Nanobody substitutions against a bacteriocin immunity protein

The starting design is a 114-residue nanobody (VHH), modelled against a largely helical face of a bacteriocin immunity protein from Companilactobacillus suantsaicola. Nothing here was measured: structures and binding effects are all computational predictions.

Target sequence: MIKEVFMNQKEREKLMMDRLSKTYSDPEVKQDKQLSELILKAATDVDNGDDCNMVSSRLCRSMSLHAVLLNNENKSLPKAGLDLYNEIVHQKNIYDGIATAAFLSGIWFN

Starting nanobody: QVQLVESGGGLVQAEGSLRLSCLVSGDTDDYIHPGWYRQAPGKQREFVARIFSELFIHYADSVRGRFTISKDNSKKTLYLQMGSLQPEDTAVYYCRLRDDEIYWGQGTQVTVSS

This is the structural model for those sequences.
């Protein structure tokens, strides 16, 4: 948690890729073809140099939609998928808080 | 600081096989995302295969089932085993590594005759 606040971009990319890879390797995730493809897309975007926060936002939105569709069929995300979602939502919230504080500090101290 | 040297290219008949190697020198992270790309004459460079982790490997649709990417960390070498080669596979093949920066090798020519 605190370590994530002080991470540089390379460290954020490594953490994101570790999380995606762990989730992609999970047997229950492999059975969910749509989820597997969302994870593959996110990993490809990170490896191509896309901003990790943008990748996380797109992945969260896509996983949320997928989770709703599964719920309509009385299904749910595999546990590893839910763990991934919670991890990247938590990281996004930390980053958004830092960006807001930096913006307000610049306005007041400028 | 990171250098990539490809080898193993050549001329091969259609339906033949080749194994490409990419020697990685320099200081790299343990968490390496190596890959192969190719560029045919007059075309843009295109993705062929990439390793995200031992259990997370991605192939372009055009090569899935025919090509196998692998690596040997002890030898700092990335491989591309190419089977069932077709004239359309003719290209310069490049290995790519992303760390702090994107690193490319100089490429190795693969030519597949009909």
């Amino acid at each position: 948690m605190i370590k994530e606040v002080f991470m540089n971009q390379k460290e954020r990319e490594k953490l994101m890729m570790d999380r995606l890879s762990k989730t992609y390797s999970d047997p229950e995730v492999k059975q969910d073809k749509q989820l597997s493809e969302l994870i593959l897309k996110a990993a490809t975007d990170v490896d191509n140099g896309d901003d990790c926060n943008m990748v996380s936002s797109r992945l969260c939105r896509s996983m949320s939609l997928h989770a709703v569709l599964l719920n309509n069929e009385n299904k749910s995300l595999p546990k590893a998928g839910l763990d991934l979602y919670n991890e990247i939502v938590h990281q996004k919230n930390i980053y958004d808080g830092i960006a807001t504080a930096a913006f307000l500090s610049g306005i007041w101290f400028n | 600081q990171v250098q990539l040297v490809e080898s193993g290219g050549g001329l091969v008949q259609a339906e033949g096989s080749l194994r490409l190697s990419c020697l990685v020198s320099g200081d790299t992270d343990d968490y390496i995302h190596p890959g192969w790309y190719r560029q045919a004459p007059g075309k843009q460079r295109e993705f062929v295969a990439r390793i995200f982790s031992e259990l997370f490997i991605h192939y372009a649709d055009s090569v899935r089932g025919r090509f196998t990417i692998s690596k040997d960390n002890s030898k700092k070498t990335l491989y591309l085993q190419m089977g069932s080669l077709q004239p359309e596979d003719t290209a310069v093949y490049y290995c790519r590594l992303r760390d702090d920066e994107i690193y490319w090798g100089q490429g190795t020519q693969v030519t597949v005759s009909s």

Numbering runs sequentially along each chain, without an antibody scheme. CDR2 lays F52 on target M17, A43, T44 and D47, and F56 on target S21, Y24, I39, L40 and A43. Beside them, S53 hydrogen-bonds to target S21, L55 touches target S25 and H58 rests on target L40. R50 and R96 form salt bridges with target D47, R98 with target E13, and D29, D99 and D100 with target K10. In CDR1, Y31 and H33 hydrogen-bond to target D18 and D47, respectively.

Each variant is built on the best design so far and compared with it.

1. What does R50K/F52P do in CDR2? Prediction: Affinity is much lower. R50 paired with target D47 while F52 covered target M17, A43, T44 and D47; the variant has no reliable pose. Lysine keeps the charge, but proline removes a broad ring and constrains the backbone, a plausible cause that this pair cannot isolate.

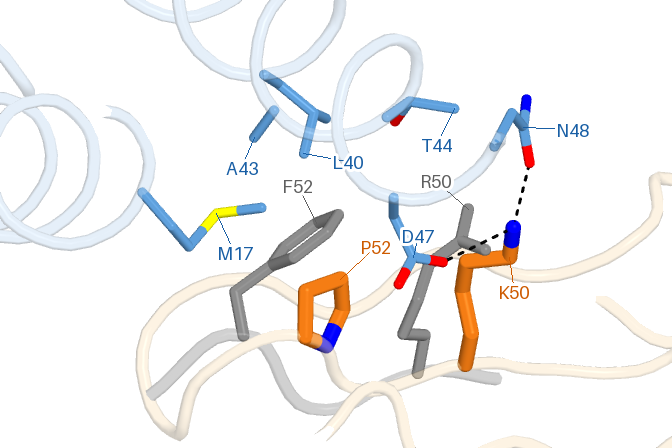
R50K/F52P near target M17, T44 and D47, with old side chains gray, new ones orange and target residues blue. Here and below, any dashes link polar atoms that lie close in one sampled model; the discussion ignores those that don't recur across predictions.

2. How does D29W/F52L fare? Prediction: The variant has far lower affinity. It cannot be placed with confidence. Tryptophan cannot reproduce the salt bridge from D29 to target K10, and leucine, though hydrophobic, lacks the flat face of F52. Either loss could be responsible.

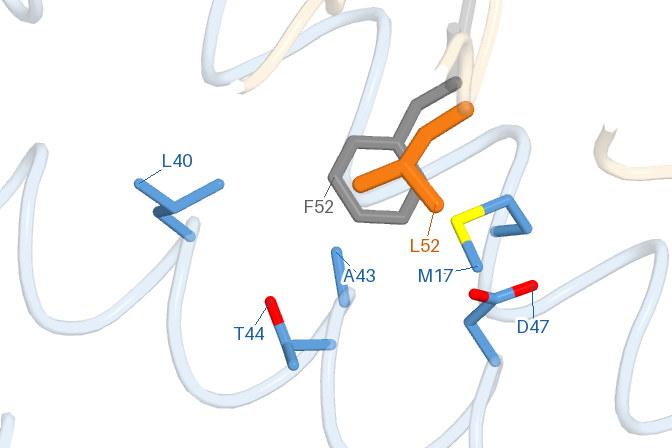
F52L beside target M17, A43, T44 and D47.

3. What follows from R50N/H58L? Prediction: Affinity falls a long way. Asparagine has no charge to offer target D47, and leucine replaces the ring that rested on target L40. With the new pose uncertain, these CDR2 substitutions cannot be judged separately.

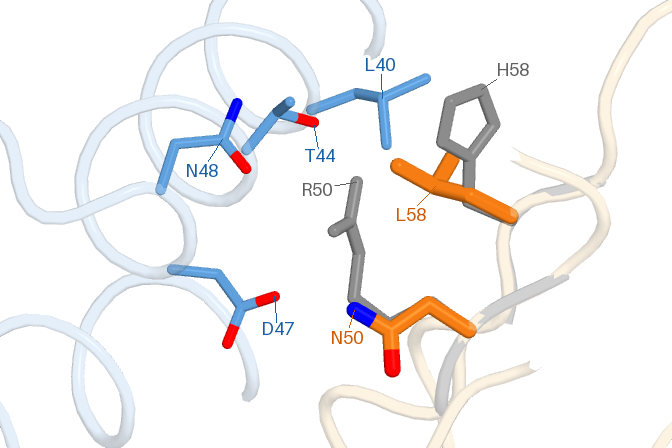
R50N/H58L laid onto the earlier design's pose, near target L40, T44 and D47.

4. What is the effect of R96Y in CDR3? Prediction: Affinity is lower. R96 held target D47 twice over, through a salt bridge and a hydrogen bond to its backbone. No dependable pose emerges with tyrosine, whose neutral hydroxyl probably cannot replace arginine's charge and multiple hydrogen-bond donors.

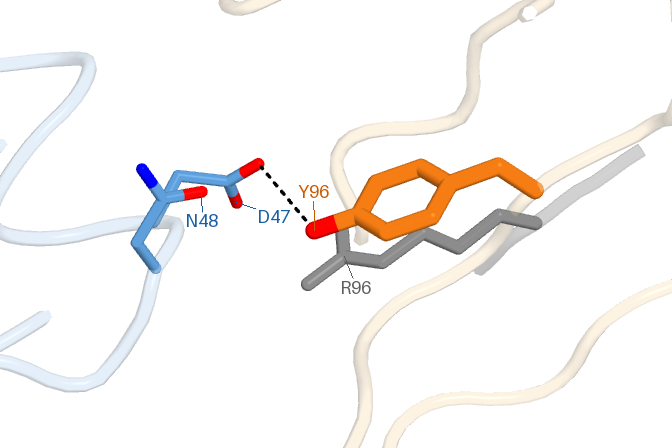
R96Y beside target D47 and N48.

5. How does D29R/R96I compare? Prediction: Much lower affinity results. The binding arrangement is unresolved. Isoleucine can make neither of R96's polar links to target D47, while arginine at 29 puts a positive charge where an acid paired with target K10. Both may hurt.

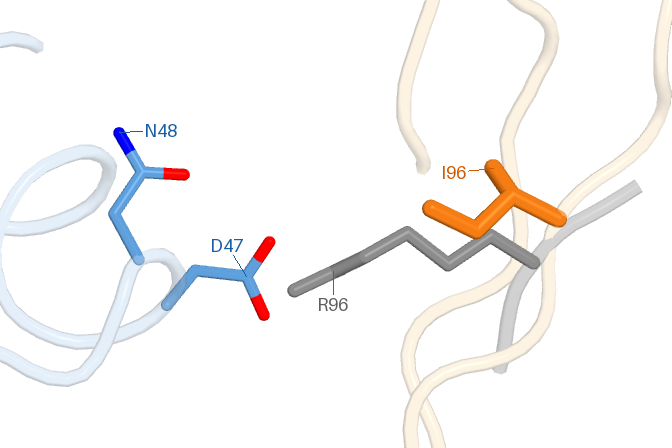
R96I beside target D47 and N48.

6. What happens with L55M/F56Y in CDR2? Prediction: Affinity is far lower. L55 touched target S25, and F56 nestled among target S21, Y24, I39, L40 and A43. An added hydroxyl may fit poorly in that largely nonpolar patch, but the variant has no trustworthy pose, and methionine could share the blame.

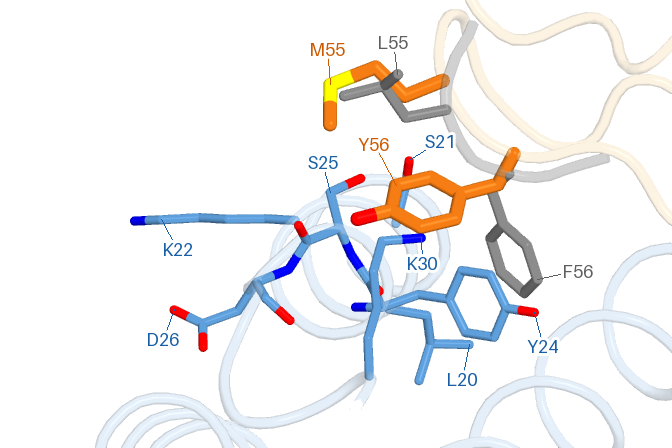
L55M/F56Y laid onto the earlier design's pose, near target L20, S21, Y24 and S25.

7. What does I32Y/D100G do across CDR1 and CDR3? Prediction: Affinity is higher. I32 had no steady contact, whereas Y32 lies against target K14. Glycine gives up the packing and salt bridge between D100 and target K10. The new aromatic contact may outweigh that loss, or glycine may relax the loop. Both substitutions are carried forward.

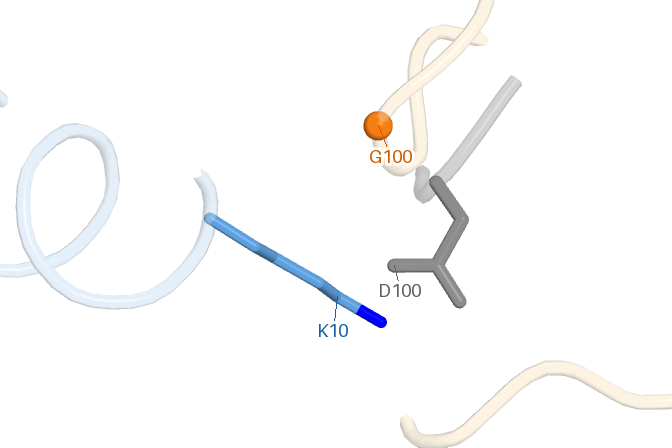
D100G near target K10.

8. How does H33F fare in CDR1? Prediction: The variant has higher affinity. H33 touched target M17 and D47, hydrogen-bonding to the latter; F33 packs against target E13 and M17. A nonpolar ring against methionine and the carbon stem of glutamate appears worth more than the lost bond. This becomes the best design so far.

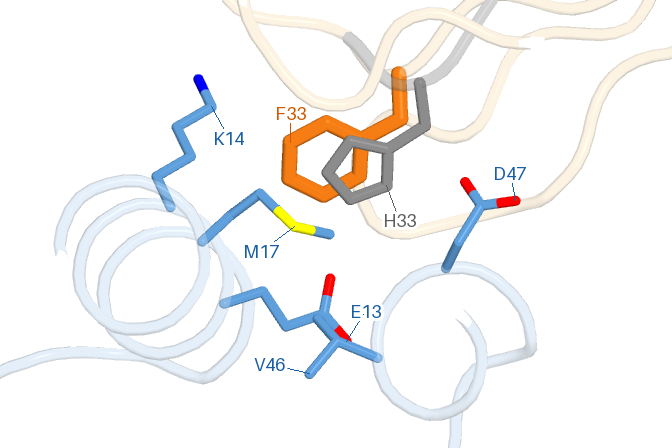
H33F among target E13, M17, V46 and D47.

9. What comes of R96A? Prediction: Affinity drops sharply. Alanine can supply neither the salt bridge nor the backbone hydrogen bond to target D47, and no convincing pose is found. Together with R96Y, this single substitution suggests that the arginine anchors the interface.

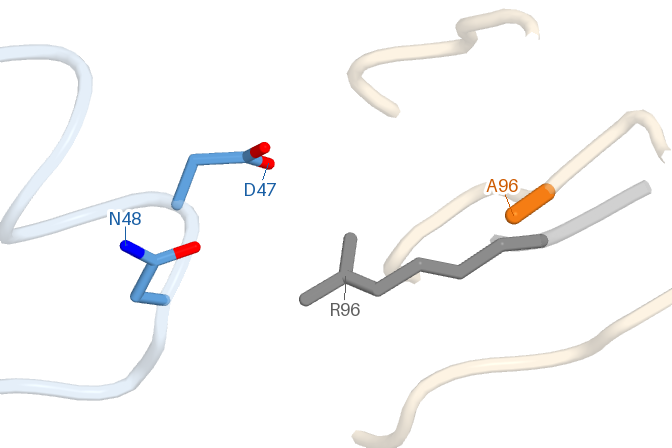
R96A beside target D47 and N48.

10. What is the effect of F33P/G100D? Prediction: Affinity is much lower. Proline removes the ring lying on target E13 and M17 and may distort CDR1. Aspartate returns where glycine only grazed target K10 and E13. The starting design accommodated that aspartate, making proline the likelier cause, though the model settles on no clear pose.

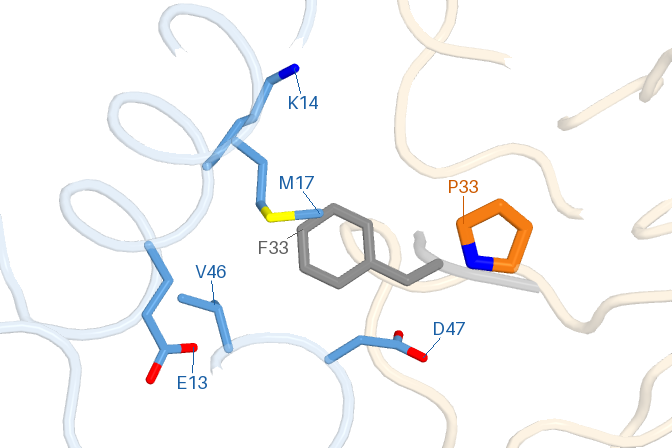
F33P near target E13, M17 and D47.

11. How does F56P/R98M compare? Prediction: Far lower affinity follows. F56 had spanned target L20, S21, Y24, I39, L40 and A43, while R98 paired with target E13 and touched target D47. The new placement is uncertain, but losing either the broad ring or the positive charge could be costly.

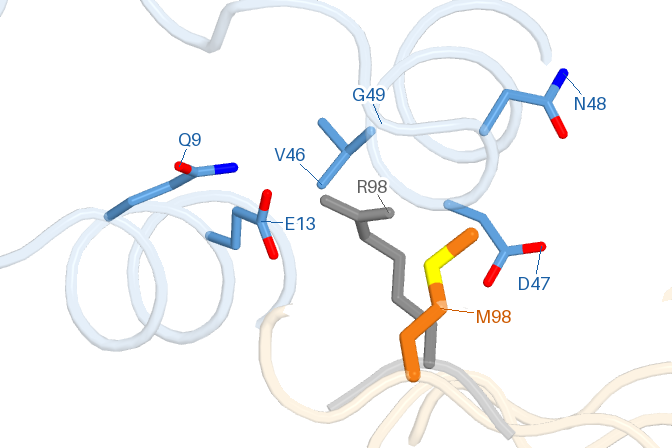
R98M laid onto the earlier design's pose, near target E13, V46 and D47.

12. What happens with F33L/D99S? Prediction: Affinity is about the same. Leucine keeps the contact with target M17 and touches target D47 in place of E13. Serine turns the salt bridge with target K10 into a hydrogen bond. Each seems an adequate stand-in, although opposing effects could cancel. Neither is kept.

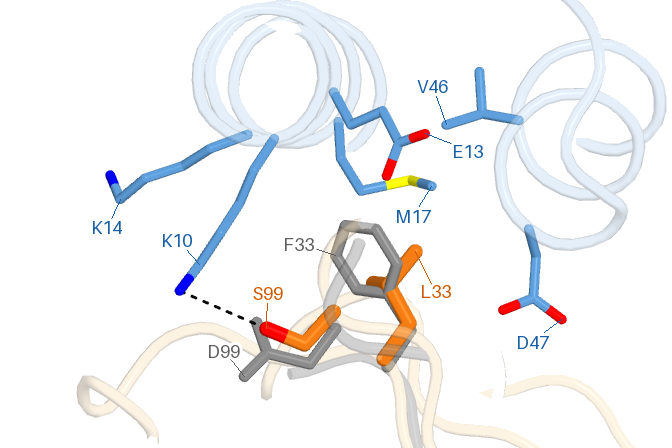
F33L/D99S near target K10, E13, M17 and D47.

13. What does R50L do on its own? Prediction: Affinity is essentially unchanged. Leucine packs on target D47 instead of forming a salt bridge. Elsewhere, nanobody R98 loses its contact with that aspartate, while nanobody D30 gains packing, a salt bridge and a backbone hydrogen bond with target K10, perhaps compensating. The charge at 50 looks dispensable here, though R50 stays.

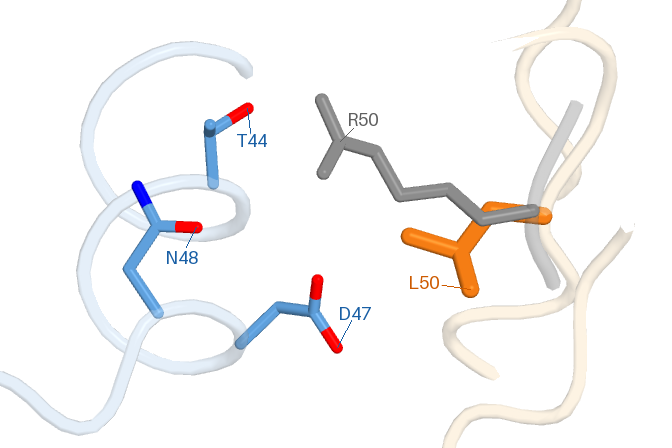
R50L beside target T44, D47 and N48.

14. How does H58F/G100Y fare? Prediction: The variant has much lower affinity. H58 rested on target L40, and G100 barely reached target K10 and E13. Phenylalanine removes histidine's polar atoms, and tyrosine adds considerable bulk to CDR3. Either might disturb the fit, but no reliable pose is available to show how.

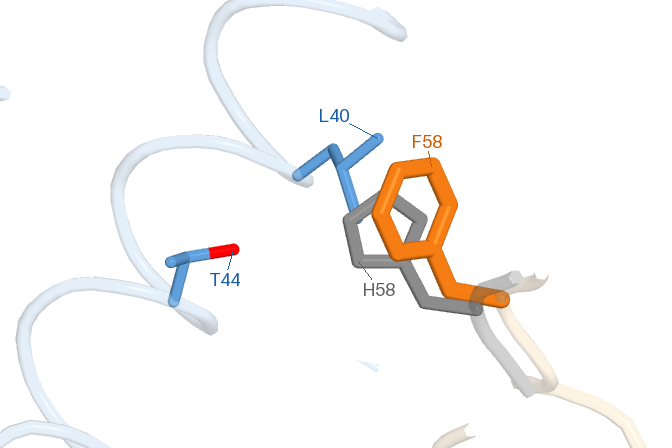
H58F near target L40 and T44.

15. What follows from S53R in CDR2? Prediction: Affinity is far lower. Serine's hydrogen bond to target S21 gives way to a salt bridge with target D18, but arginine also approaches the like charge of target K14. Nanobody F52 loses contact with target L40 and T44, and L55 with target S25. Repulsion and disrupted packing probably outweigh the new ion pair.

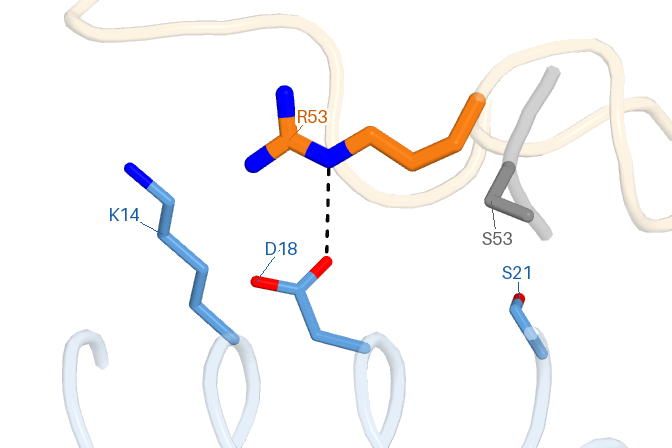
S53R among target K14, D18 and S21.

16. What is the effect of T28I/H58D? Prediction: Affinity falls steeply. Position 28 makes no steady contact before or after, while aspartate loses H58's packing on target L40, a poor partner for a charge. The pose shifts: Y32 gains target M17 and D18, but F33 leaves target E13, and F52 leaves target M17 and T44. H58D is the likelier cause, though it is not tested alone.

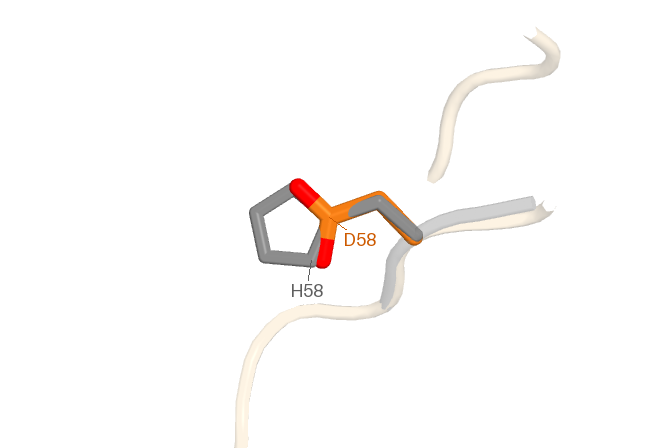
H58D with the old binder laid onto the new pose, where no target residue is close enough to be drawn.

17. How does P34M/R98K compare? Prediction: Affinity is higher. Lysine preserves arginine's salt bridge with target E13 and its packing on target D47, and neither residue at 34 steadily touches the target. Nanobody Y32 gains packing on target M17 and D18 plus a hydrogen bond to D18, while L55 leaves target S25. Removing proline may let CDR1 settle better, but the substitutions' own contacts do not explain the gain. Both are carried forward.

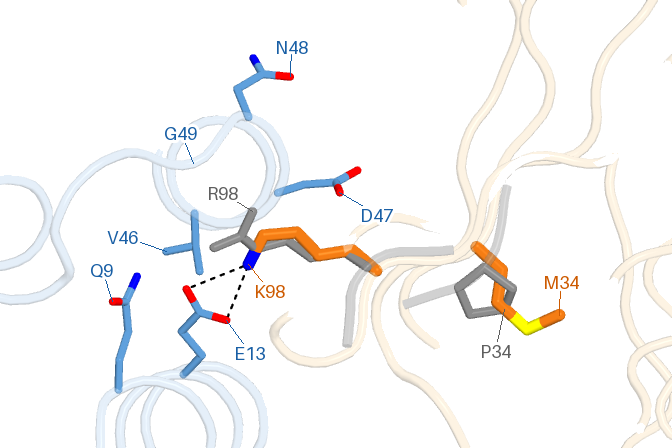
P34M/R98K, with target E13, V46 and D47 among the residues drawn.

18. What happens with R50L/F52V? Prediction: Much lower affinity results. In the best design so far, R50 packs on target T44 and D47, pairs with D47 and hydrogen-bonds to target N48; leucine only brushes T44 and D47. Valine retains just target M17 from F52's four partners, and H58 loses target T44. New contacts from nanobody D30 to target K14, and from L55 to target S25 and K30, seem insufficient. The earlier tolerance of R50L points toward F52V, although R50 now has more contacts to lose.

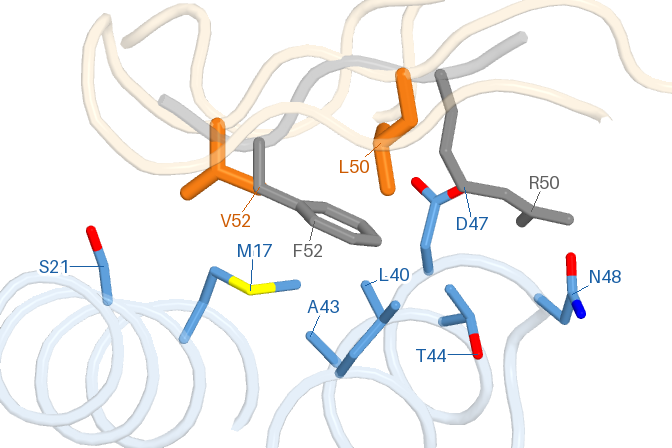
R50L/F52V near target M17, A43, T44, D47 and N48.

The best design overall is variant 17, carrying I32Y/H33F/P34M/R98K/D100G. Its interface is confidently modelled, and its predicted affinity is much higher than the starting design's.

Final nanobody: QVQLVESGGGLVQAEGSLRLSCLVSGDTDDYYFMGWYRQAPGKQREFVARIFSELFIHYADSVRGRFTISKDNSKKTLYLQMGSLQPEDTAVYYCRLKDGEIYWGQGTQVTVSS

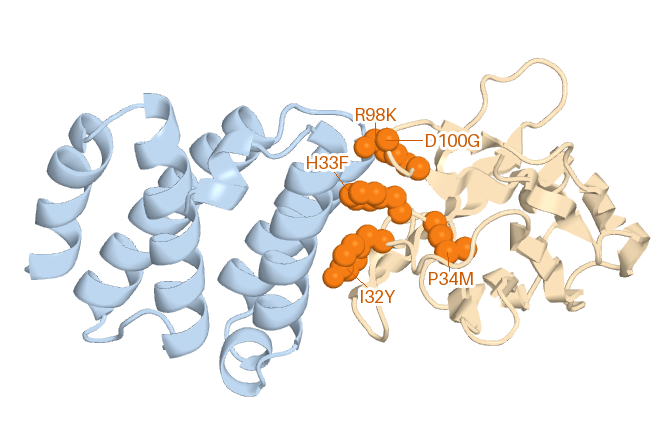
The final complex, with the target pale blue, the nanobody pale orange and side chains that differ from the start as orange spheres.

What does this target want from a binder? The predictions favor broad hydrophobic coverage of its helices: F56 on the patch around target L20, Y24, I39 and L40, F52 across target M17, A43, T44 and D47, and H58 on target L40 and T44. Every variant altering these three has much lower predicted affinity, although each also carries a second substitution. In CDR1, the models favor phenylalanine over histidine at 33, against target M17, with leucine a possible alternative. The best design also has Y32 reaching target M17 and D18, methionine at 34 and glycine at 100, none tested alone.

Around that packing, the predictions favor arginine at 96 for target D47, a positive residue at 98 for target E13, a hydrogen-bond acceptor at 99 for target K10, and a small polar residue at 53 for target S21. R50 adds contacts but appears more negotiable. The changes to avoid, in these models, are replacing R96, shrinking the CDR2 rings or swapping interface rings for proline, and placing a long positive side chain at 53 beside target K14.